User: The target is an antitoxin Xre/MbcA/ParS-like toxin-binding domain-containing protein from Gammaproteobacteria: MVRDDARQRLLDAATGYFGSRKMAEEWINSPHMGLEGMTPQEMLNSGPSVEQIMDLVHQLEQGDAP

The starting binder is an antibody Fv: VH: QVQLQQSGTELVMPGASVKMSCKASGYTFTRSTMHWVKQRPGQGLEWIGSIRAYTGTASHNEKFKGKATLTVDESSSTAYMQLSSLTSEDSAVYFCSRTTGFIAAMDYWGQGTSVTVSS VL: DIVLTQSPAILSVSPGERVSFSCRASQNVYINLHWYQQRTNESPRLIIKYAEVLLSGIPSRFSGSGSGTDFTLSINSVESEDIADYYCQQEARFPLTFGGGTKLELK

The two are predicted to dock like this:
Amino acid sequence: MVRDDARQRLLDAATGYFGSRKMAEEWINSPHMGLEGMTPQEMLNSGPSVEQIMDLVHQLEQGDAP
Amino acid sequence: QVQLQQSGTELVMPGASVKMSCKASGYTFTRSTMHWVKQRPGQGLEWIGSIRAYTGTASHNEKFKGKATLTVDESSSTAYMQLSSLTSEDSAVYFCSRTTGFIAAMDYWGQGTSVTVSS
Amino acid sequence: DIVLTQSPAILSVSPGERVSFSCRASQNVYINLHWYQQRTNESPRLIIKYAEVLLSGIPSRFSGSGSGTDFTLSINSVESEDIADYYCQQEARFPLTFGGGTKLELK
């Protein structure tokens, strides 16, 4: 998965989660404790594995589900 | 359905320790982080710390380091908080609450454990 | 620590009125701001996450807005079951912190 495709996949999942592309764009640049304080964009820039990206996409697609 | 069941009311003497529990059901415990929150009578909410259920890795509010010890038992899906060297300032209701994944807020809360430190 | 300042401390309203709750952060918290409702003798209940995402099962009269340092929770037509304390909470930086709360009461 190339970086631009990974970012787009993540933004699409976040758009579904937040209900707007604007919120997804803000989210991708917001720090998260589950990423040890990195933003999702910083995580993407670090060269993550496909597995790391898909795990995050999966979490966004599940939303609030147990 | 998701449920967090906390242990019962504690009436304790100053200087003692208390260990309370928060038993989780209805979700995958190891995919979650358990948070502990203090509320003194008539007061707001104060974050004590959290523990990742899978790794047992805890993060504490600096104010509560040395006061609160957080642990988990994966086999029973239960989180524990021990408070040591109790004083009247520790009299409060203590809630457990969970987050799942890195993007969720505290979406489920236990019913609270009341601790009263007698004078 | 990031300080969250909620104002006013008490909101007194009649049923059907619109109310707004303010939460201001001492530092940028991005969209990592959540709102909780706590009725008397109950546990807190998450009602809005990430500034404006309404939780499933929360009435649509509730809404949230803001980013950065200024956030607002609104109820567009208060009902009696909305009488509670309301807290904001940030998740941008450890330690996690809550605002001091705003009490919503009936006139």
């Amino acid at each position: 998965m190339v970086r631009d495709d990974a970012r787009q996949r993540l933004l699409d999942a976040a758009t579904g989660y937040f209900g707007s592309r604007k919120m997804a764009e803000e989210w991708i640049n917001s720090p998260h404790m589950g990423l040890e304080g990195m933003t999702p964009q910083e995580m993407l820039n670090s060269g993550p594995s496909v597995e790391q990206i898909m795990d995050l996409v999966h979490q966004l697609e599940q939303g609030d589900a147990p | 359905q998701v449920q967090l069941q906390q242990s019962g009311t504690e009436l304790v003497m100053p200087g003692a320790s208390v260990k309370m529990s928060c038993k989780a059901s209805g979700y995958t415990f190891t995919r979650s982080t358990m948070h502990w929150v203090k509320q003194r009578p008539g007061q707001g909410l104060e974050w004590i710390g959290s523990i990742r259920a899978y790794t047992g890795t805890a993060s504490h509010n600096e104010k509560f380091k040395g006061k609160a010890t957080l642990t988990v038992d994966e086999s029973s899906s239960t989180a524990y908080m021990q408070l040591s060297s109790l004083t009247s300032e520790d009299s409060a209701v203590y809630f457990c609450s969970r987050t799942t994944g890195f993007i969720a807020a505290m979406d489920y809360w236990g019913q609270g454990t009341s601790v009263t430190v007698s004078s | 620590d990031i300080v969250l300042t909620q104002s006013p401390a008490i909101l007194s309203v009649s049923p059907g009125e619109r109310v707004s709750f303010s939460c201001r952060a001492s530092q940028n918290v991005y969209i990592n701001l959540h709102w909780y409702q706590q009725r008397t003798n109950e546990s807190p209940r998450l009602i809005i996450k990430y500034a404006e995402v309404l939780l499933s099962g929360i009435p649509s009269r509730f809404s949230g807005s803001g980013s950065g340092t200024d956030f607002t929770l609104s109820i567009n037509s208060v009902e009696s079951e909305d009488i509670a304390d309301y807290y904001c909470q940030q998740e941008a930086r450890f330690p996690l912190t809550f605002g001091g709360g705003t009490k919503l009461e009936l006139k």

What is the site like?

Advisor: Helices supply Tyr17, Phe18, Met23, Trp27, Leu56, Gln59 and Leu60, while loops supply Pro31, His32, Met33, Asp64 and Pro66. Much of this surface is hydrophobic. Binder residues are marked HC (heavy chain) or LC (light chain) and numbered sequentially along each chain; unmarked residues are the target's. Every structure and binding effect here comes from computation, not experiment. Each mutant is compared with the parent, the best design so far.

User: HC Phe102, in CDR-H3, packs against His32, Gly34, Leu35, Leu56 and Gln59. LC Glu91, in CDR-L3, grazes Met33. Verdict on HC F102Y with LC E91S?

Advisor: Predicted to be detrimental, so the parent stays. HC Tyr102 loses the packing on His32, while LC Ser91 still grazes Met33. The added hydroxyl may suit this hydrophobic patch poorly, but the pair cannot assign blame.

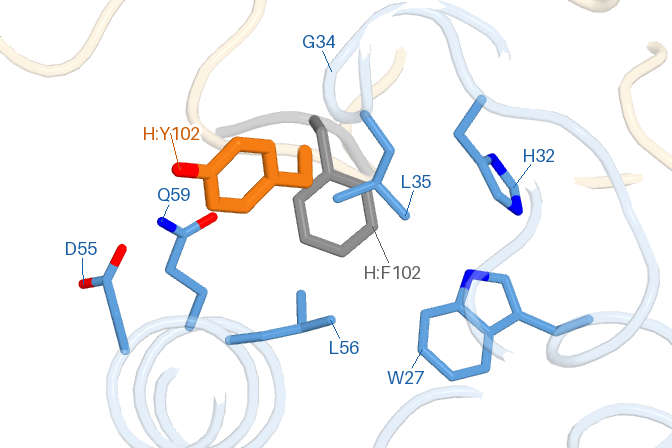
HC F102Y near His32, Leu35, Leu56 and Gln59, with the old side chain gray, the new one orange and target residues blue. The close-ups each come from a single predicted structure, whose polar contacts are dashed; a bond that most other predictions lack is treated as absent in the text.

User: HC Ile103 packs against Tyr17, Gln59 and Leu60, and LC Val53, in CDR-L2, against Phe18. Weaker or stronger with HC I103S and LC V53T?

Advisor: Stronger, by prediction, and this becomes the parent. Both new residues barely reach the target, but HC Phe102 gains Leu60 and HC Ala104 settles against Met33. Removing bulk may let CDR-H3 seat differently, though either mutation could be responsible.

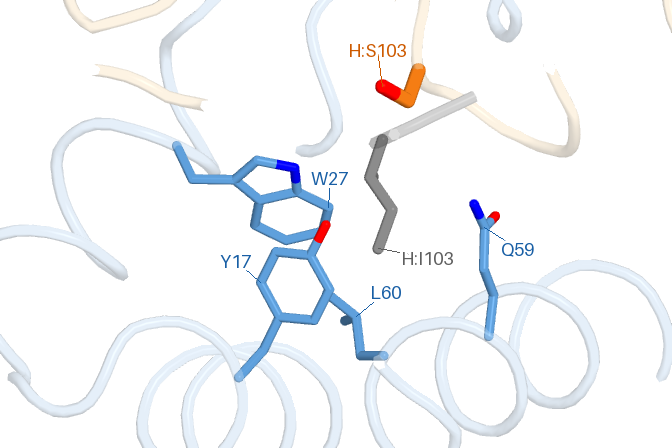
HC I103S beside Tyr17, Trp27, Gln59 and Leu60.

User: HC Gly101 brushes Gly34 and Gln59. How would the binder fare with HC G101H?

Advisor: Likely better than the parent, which it replaces. HC His101 only brushes Gln59, but HC Phe102 gains Tyr17 while leaving Leu35, and HC Tyr27 reaches Pro66. Replacing flexible glycine may steady the loop, apparently outweighing a lost salt bridge from HC Arg52 to Glu36 and the approach of HC Asp107 to the like-charged Asp64.

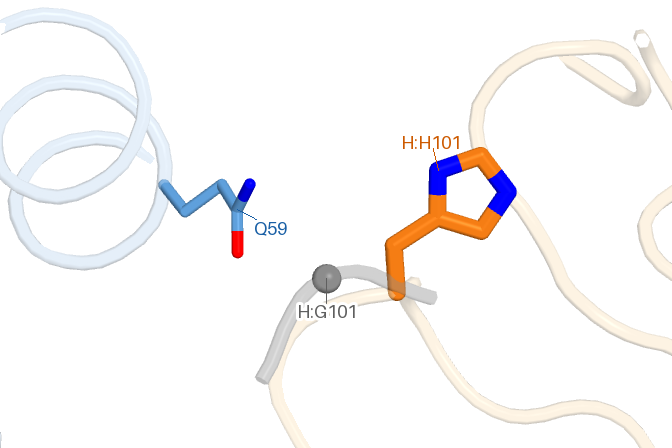
HC G101H beside Gln59.

User: HC Ser103 now has no steady target contact. Characterise the outcome of HC S103I.

Advisor: Greatly impaired binding is predicted. The isoleucine packs against Tyr17 and Leu60, while HC Phe102 loses Tyr17, Trp27 and His32. The two side chains seem to compete for one hydrophobic surface, which the ring uses better.

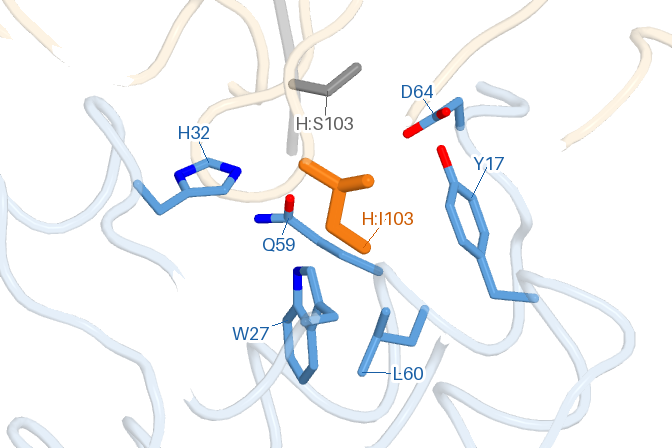
HC S103I with Tyr17, Trp27, His32 and Leu60.

User: HC Phe102 sits against Tyr17, Trp27, His32, Leu56, Gln59 and Leu60. Tighter, looser or the same with HC F102Y alone?

Advisor: Looser, as modelled. The tyrosine hydrogen-bonds to Asp55 and lies against Gly34 and Leu35, giving up Tyr17, Trp27, His32 and Leu60. A hydroxyl is costly to bury without a partner, which may explain why the ring moves.

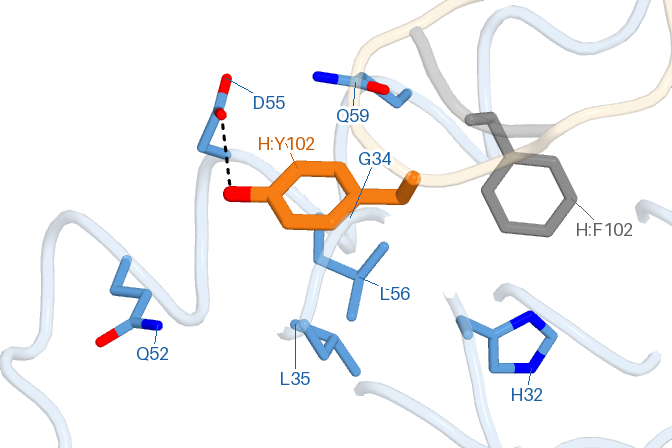
HC F102Y near Gly34, Leu35, Asp55, Leu56 and Gln59.

User: With HC Phe102 in that same pocket and LC Glu91 grazing Met33, how does HC F102Y plus LC E91S compare with this parent?

Advisor: It falls far short in predicted affinity. No reliable pose emerges, so contacts cannot explain the loss. The serine evidently does not rescue the tyrosine.

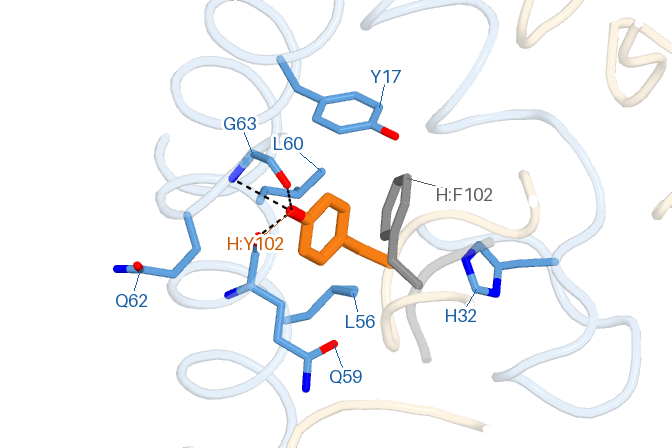
HC F102Y with Tyr17, His32, Leu56, Gln59 and Leu60.

User: Besides its ring packing, HC Phe102 makes a backbone hydrogen bond to His32. Verdict on HC F102G?

Advisor: Severely detrimental in the predictions. The backbone bond survives, but all the packing at this position goes. That suggests the ring is what anchors the loop.

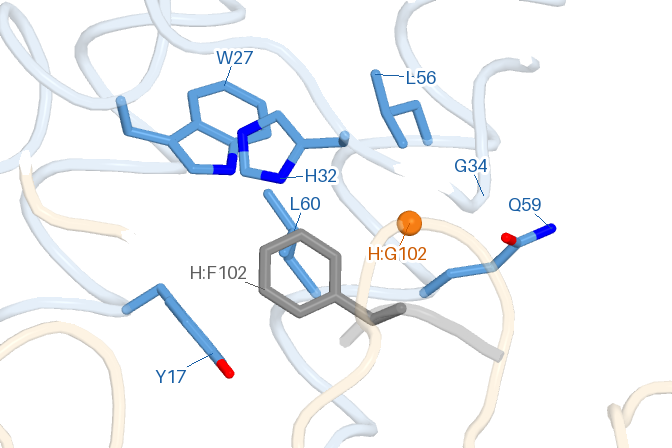
HC F102G with Tyr17, Trp27, His32, Leu56 and Leu60.

User: HC Thr100, in CDR-H3, just touches Gly63. Weaker or stronger with HC T100L?

Advisor: Much weaker, as computed. The leucine merely grazes Ala65, and LC Tyr50 gains His32. These contacts explain little; a larger, nonpolar side chain may fit poorly beside the target's acidic tail.

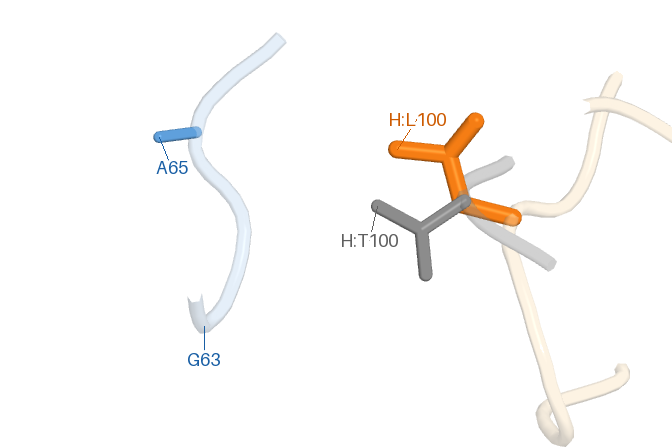
HC T100L near Gly63 and Ala65.

User: LC Glu91 has only its glancing contact with Met33. How would the binder fare with LC E91S alone?

Advisor: Likely better, making it the new parent. The serine still grazes Met33, but HC Thr100 gains a hydrogen bond to Asp64, and LC Ile31 packs against Phe18. The benefit looks indirect, perhaps from removing a bulky, charged group close to CDR-H3.

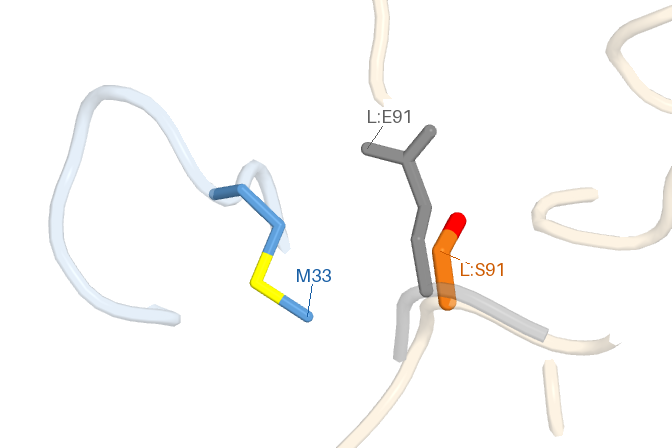
LC E91S beside Met33.

User: HC Ser103 now brushes Tyr17 and Asp64, and LC Asn32, in CDR-L1, hydrogen-bonds to the backbone of Pro31. Characterise HC S103I with LC N32P.

Advisor: Predicted binding is badly impaired. The isoleucine packs against Tyr17, Trp27 and Leu60, while HC Phe102 loses Tyr17 and HC Thr100 loses Asp64. The proline rests on Ser30 and cannot donate the hydrogen bond to Pro31. Both mutations plausibly contribute.

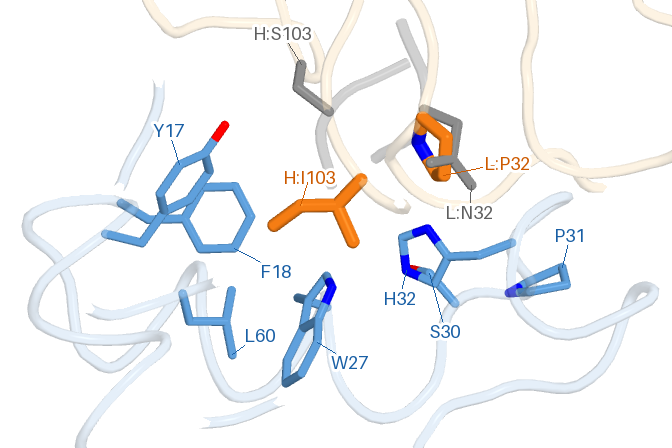
HC S103I and LC N32P with Tyr17, Trp27, Ser30, Pro31 and Leu60.

User: HC His101 now packs against Gln59, and the pocket around HC Phe102 includes Phe18. Tighter, looser or the same with HC H101G and HC F102Y?

Advisor: Far looser, by prediction. The glycine scarcely touches Gln59, and the tyrosine, despite backbone hydrogen bonds to His32 and Gln59, lacks the packing on Phe18, Trp27, His32 and Leu56. HC Thr100 also loses Asp64. A more flexible loop and a poorly seated ring may compound each other.

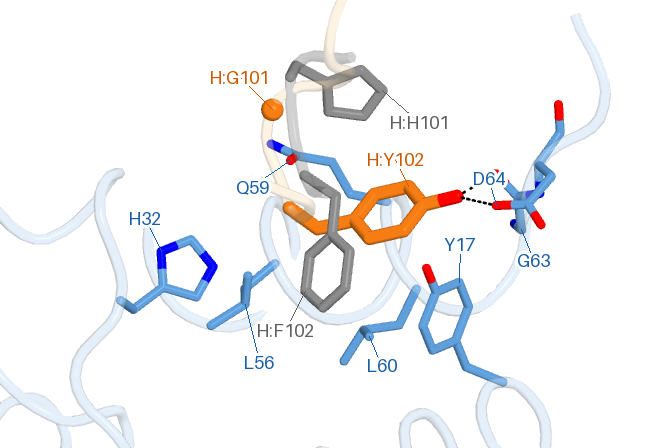
HC H101G and HC F102Y with Tyr17, His32, Gln59, Leu60 and Asp64.

User: HC Ala104 lightly touches Met33. How does HC A104S compare with the parent?

Advisor: It falls well below it in modelled affinity. The serine keeps that light touch, and hydrogen bonds appear elsewhere, including HC Ser103 to Tyr17. However, HC Phe102 loses Tyr17 and HC Thr100 loses Asp64. Even a small hydroxyl here seems to shift the loop unfavorably.

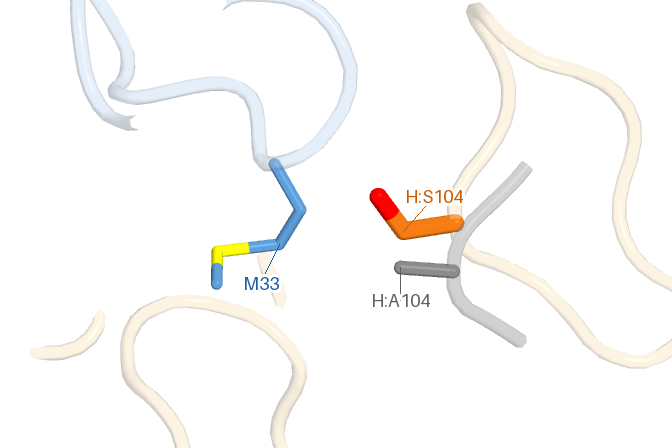
HC A104S beside Met33.

User: HC Ser103 makes only slight contact with Tyr17 and Asp64. Verdict on HC S103I alone in this parent?

Advisor: Strongly detrimental, as predicted. The isoleucine packs against Tyr17 and HC Arg31 gains a salt bridge to Asp55, but HC Thr100 trades Asp64 for Gln59, and HC His101 loses its packing. Bulk here again appears to displace neighboring residues.

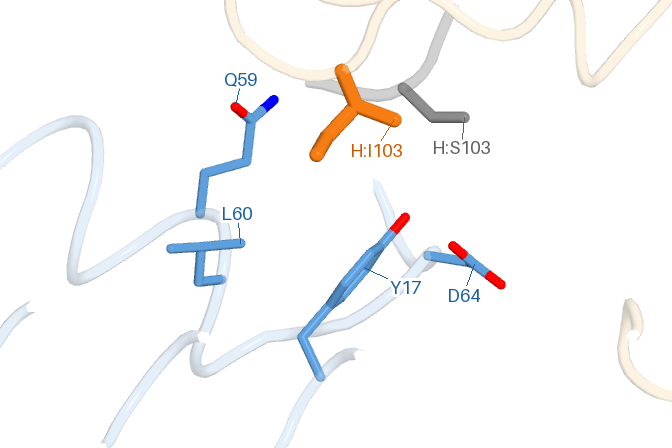
HC S103I with Tyr17, Gln59, Leu60 and Asp64.

User: LC Arg93 and LC Leu96, in CDR-L3, both skim Met33. Weaker or stronger with LC R93T and LC L96A?

Advisor: Much weaker in the predictions, with no trustworthy bound structure to interpret. These residues may support the loop's shape or the pairing of the chains, but their effects cannot be separated.

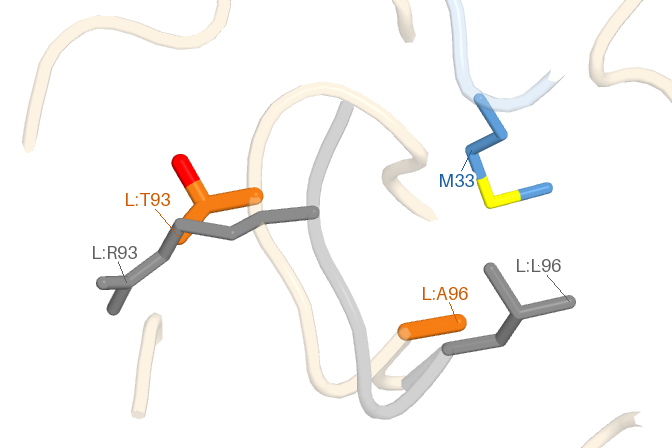
LC R93T and LC L96A near Met33.

User: HC His101 rests against Gln59. How would the binder fare with HC H101G alone?

Advisor: Likely worse than the parent. The glycine barely reaches Gln59, and HC Thr100 loses its hold on Asp64. This fits the idea that histidine helps position the loop.

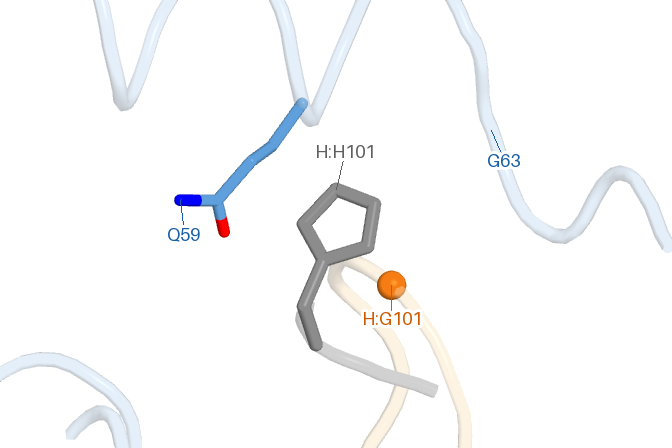
HC H101G near Gln59 and Gly63.

User: LC Ser91 grazes Met33. Characterise the outcome of LC S91L.

Advisor: Heavily impaired binding is expected. Leucine also just grazes Met33, and CDR-H3 even gains hydrogen bonds to His32 and Asp64, so the contacts do not explain it. Since serine outperforms both glutamate and leucine, space is probably limited here.

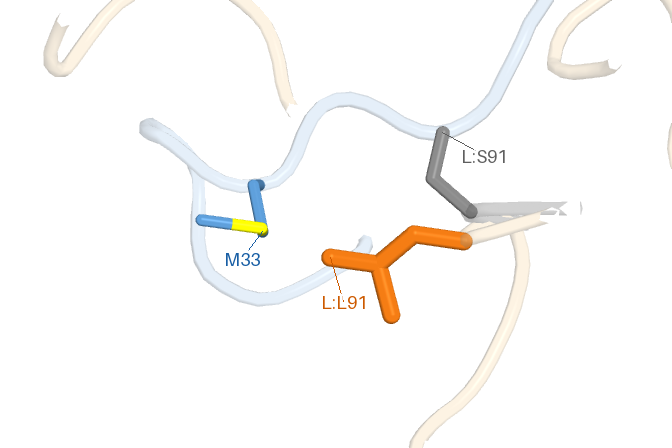
LC S91L beside Met33.

User: LC Lys49, a framework residue, packs against and hydrogen-bonds to Tyr17, and forms a salt bridge with Asp64. Tighter, looser or the same with LC K49L?

Advisor: Far looser, as computed. Leucine hardly touches Tyr17 and can make neither polar bond. LC Thr53 picks up Pro66, but HC Val2 and HC Tyr27 lose it, and HC Thr100 stops packing on Asp64. The lysine's charge probably helps hold the target's tail in place.

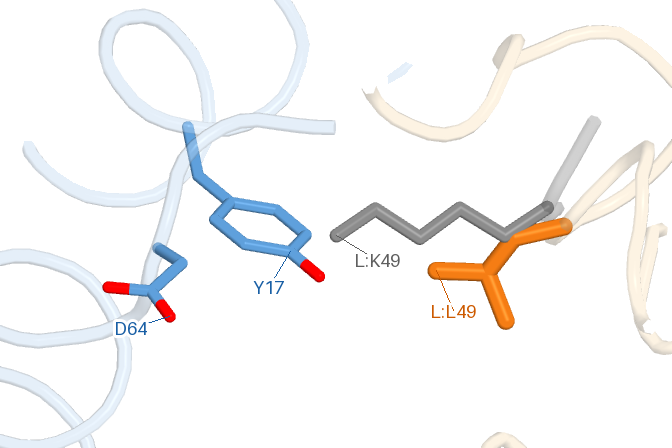
LC K49L with Tyr17 and Asp64.

User: HC His101 packs against Gln59, while HC Ala105 has no steady target contact. How does HC H101G with HC A105G compare with the parent?

Advisor: It falls short in predicted affinity. HC Gly101 brushes Gln59, HC Gly105 makes no lasting contact, HC Thr100 loses Asp64, and HC Val2 loses Pro66. HC H101G alone gives a similar outcome, so the second glycine has no clear effect of its own.

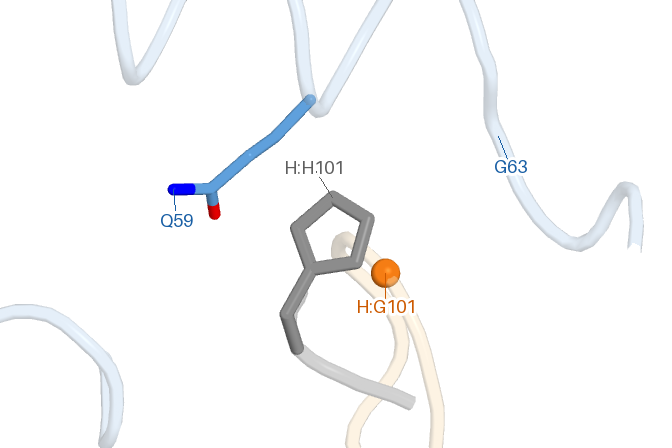
HC H101G with Gln59 and Gly63.

User: Which design is best overall?

Advisor: The one carrying HC G101H, HC I103S, LC V53T and LC E91S. It is predicted to bind far better than the start, with a confidently modelled interface: VH: QVQLQQSGTELVMPGASVKMSCKASGYTFTRSTMHWVKQRPGQGLEWIGSIRAYTGTASHNEKFKGKATLTVDESSSTAYMQLSSLTSEDSAVYFCSRTTHFSAAMDYWGQGTSVTVSS VL: DIVLTQSPAILSVSPGERVSFSCRASQNVYINLHWYQQRTNESPRLIIKYAETLLSGIPSRFSGSGSGTDFTLSINSVESEDIADYYCQQSARFPLTFGGGTKLELK

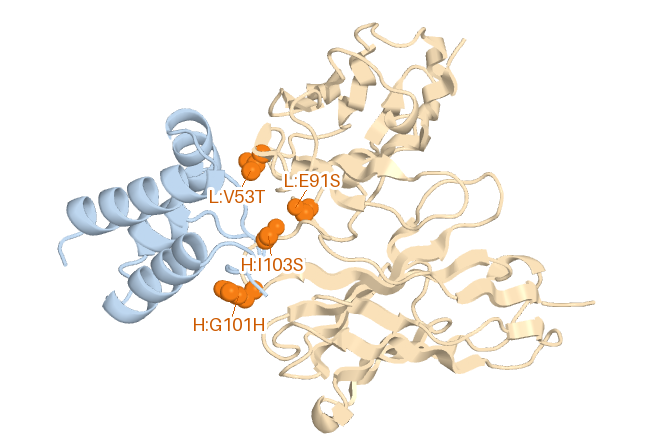
The whole final complex, with the target pale blue, the binder pale orange and side chains that differ from the start as orange spheres.

User: What does this target want from a binder?

Advisor: The predictions favor a nonpolar aromatic anchor, HC Phe102, against Tyr17, Phe18, Trp27, His32, Leu56, Gln59 and Leu60. Its neighbors seem to position it: histidine at HC 101, and small residues in HC Ser103, HC Ala104 and LC Ser91. They also favor polar partners for Asp64, namely a positive charge at LC Lys49 and a hydroxyl at HC Thr100.

Around this core, LC Ile31 covers Phe18, Met23, Glu26 and Trp27; LC Tyr50 meets Tyr17 and Phe18; LC Glu52 pairs with Lys22; LC Tyr30 and LC Asn32 hold Pro31; and LC Phe94 covers Met33. None of these is tested alone, nor is LC Thr53.

The predictions disfavor tyrosine or glycine at HC 102, glycine at HC 101, serine at HC 104, bulk at HC 103 or LC 91, and leucine in place of either Asp64 partner. Changing LC Arg93 and LC Leu96 together also fares badly. A new contact is worth little in these models if it unseats the anchor or loosens the hold on Asp64.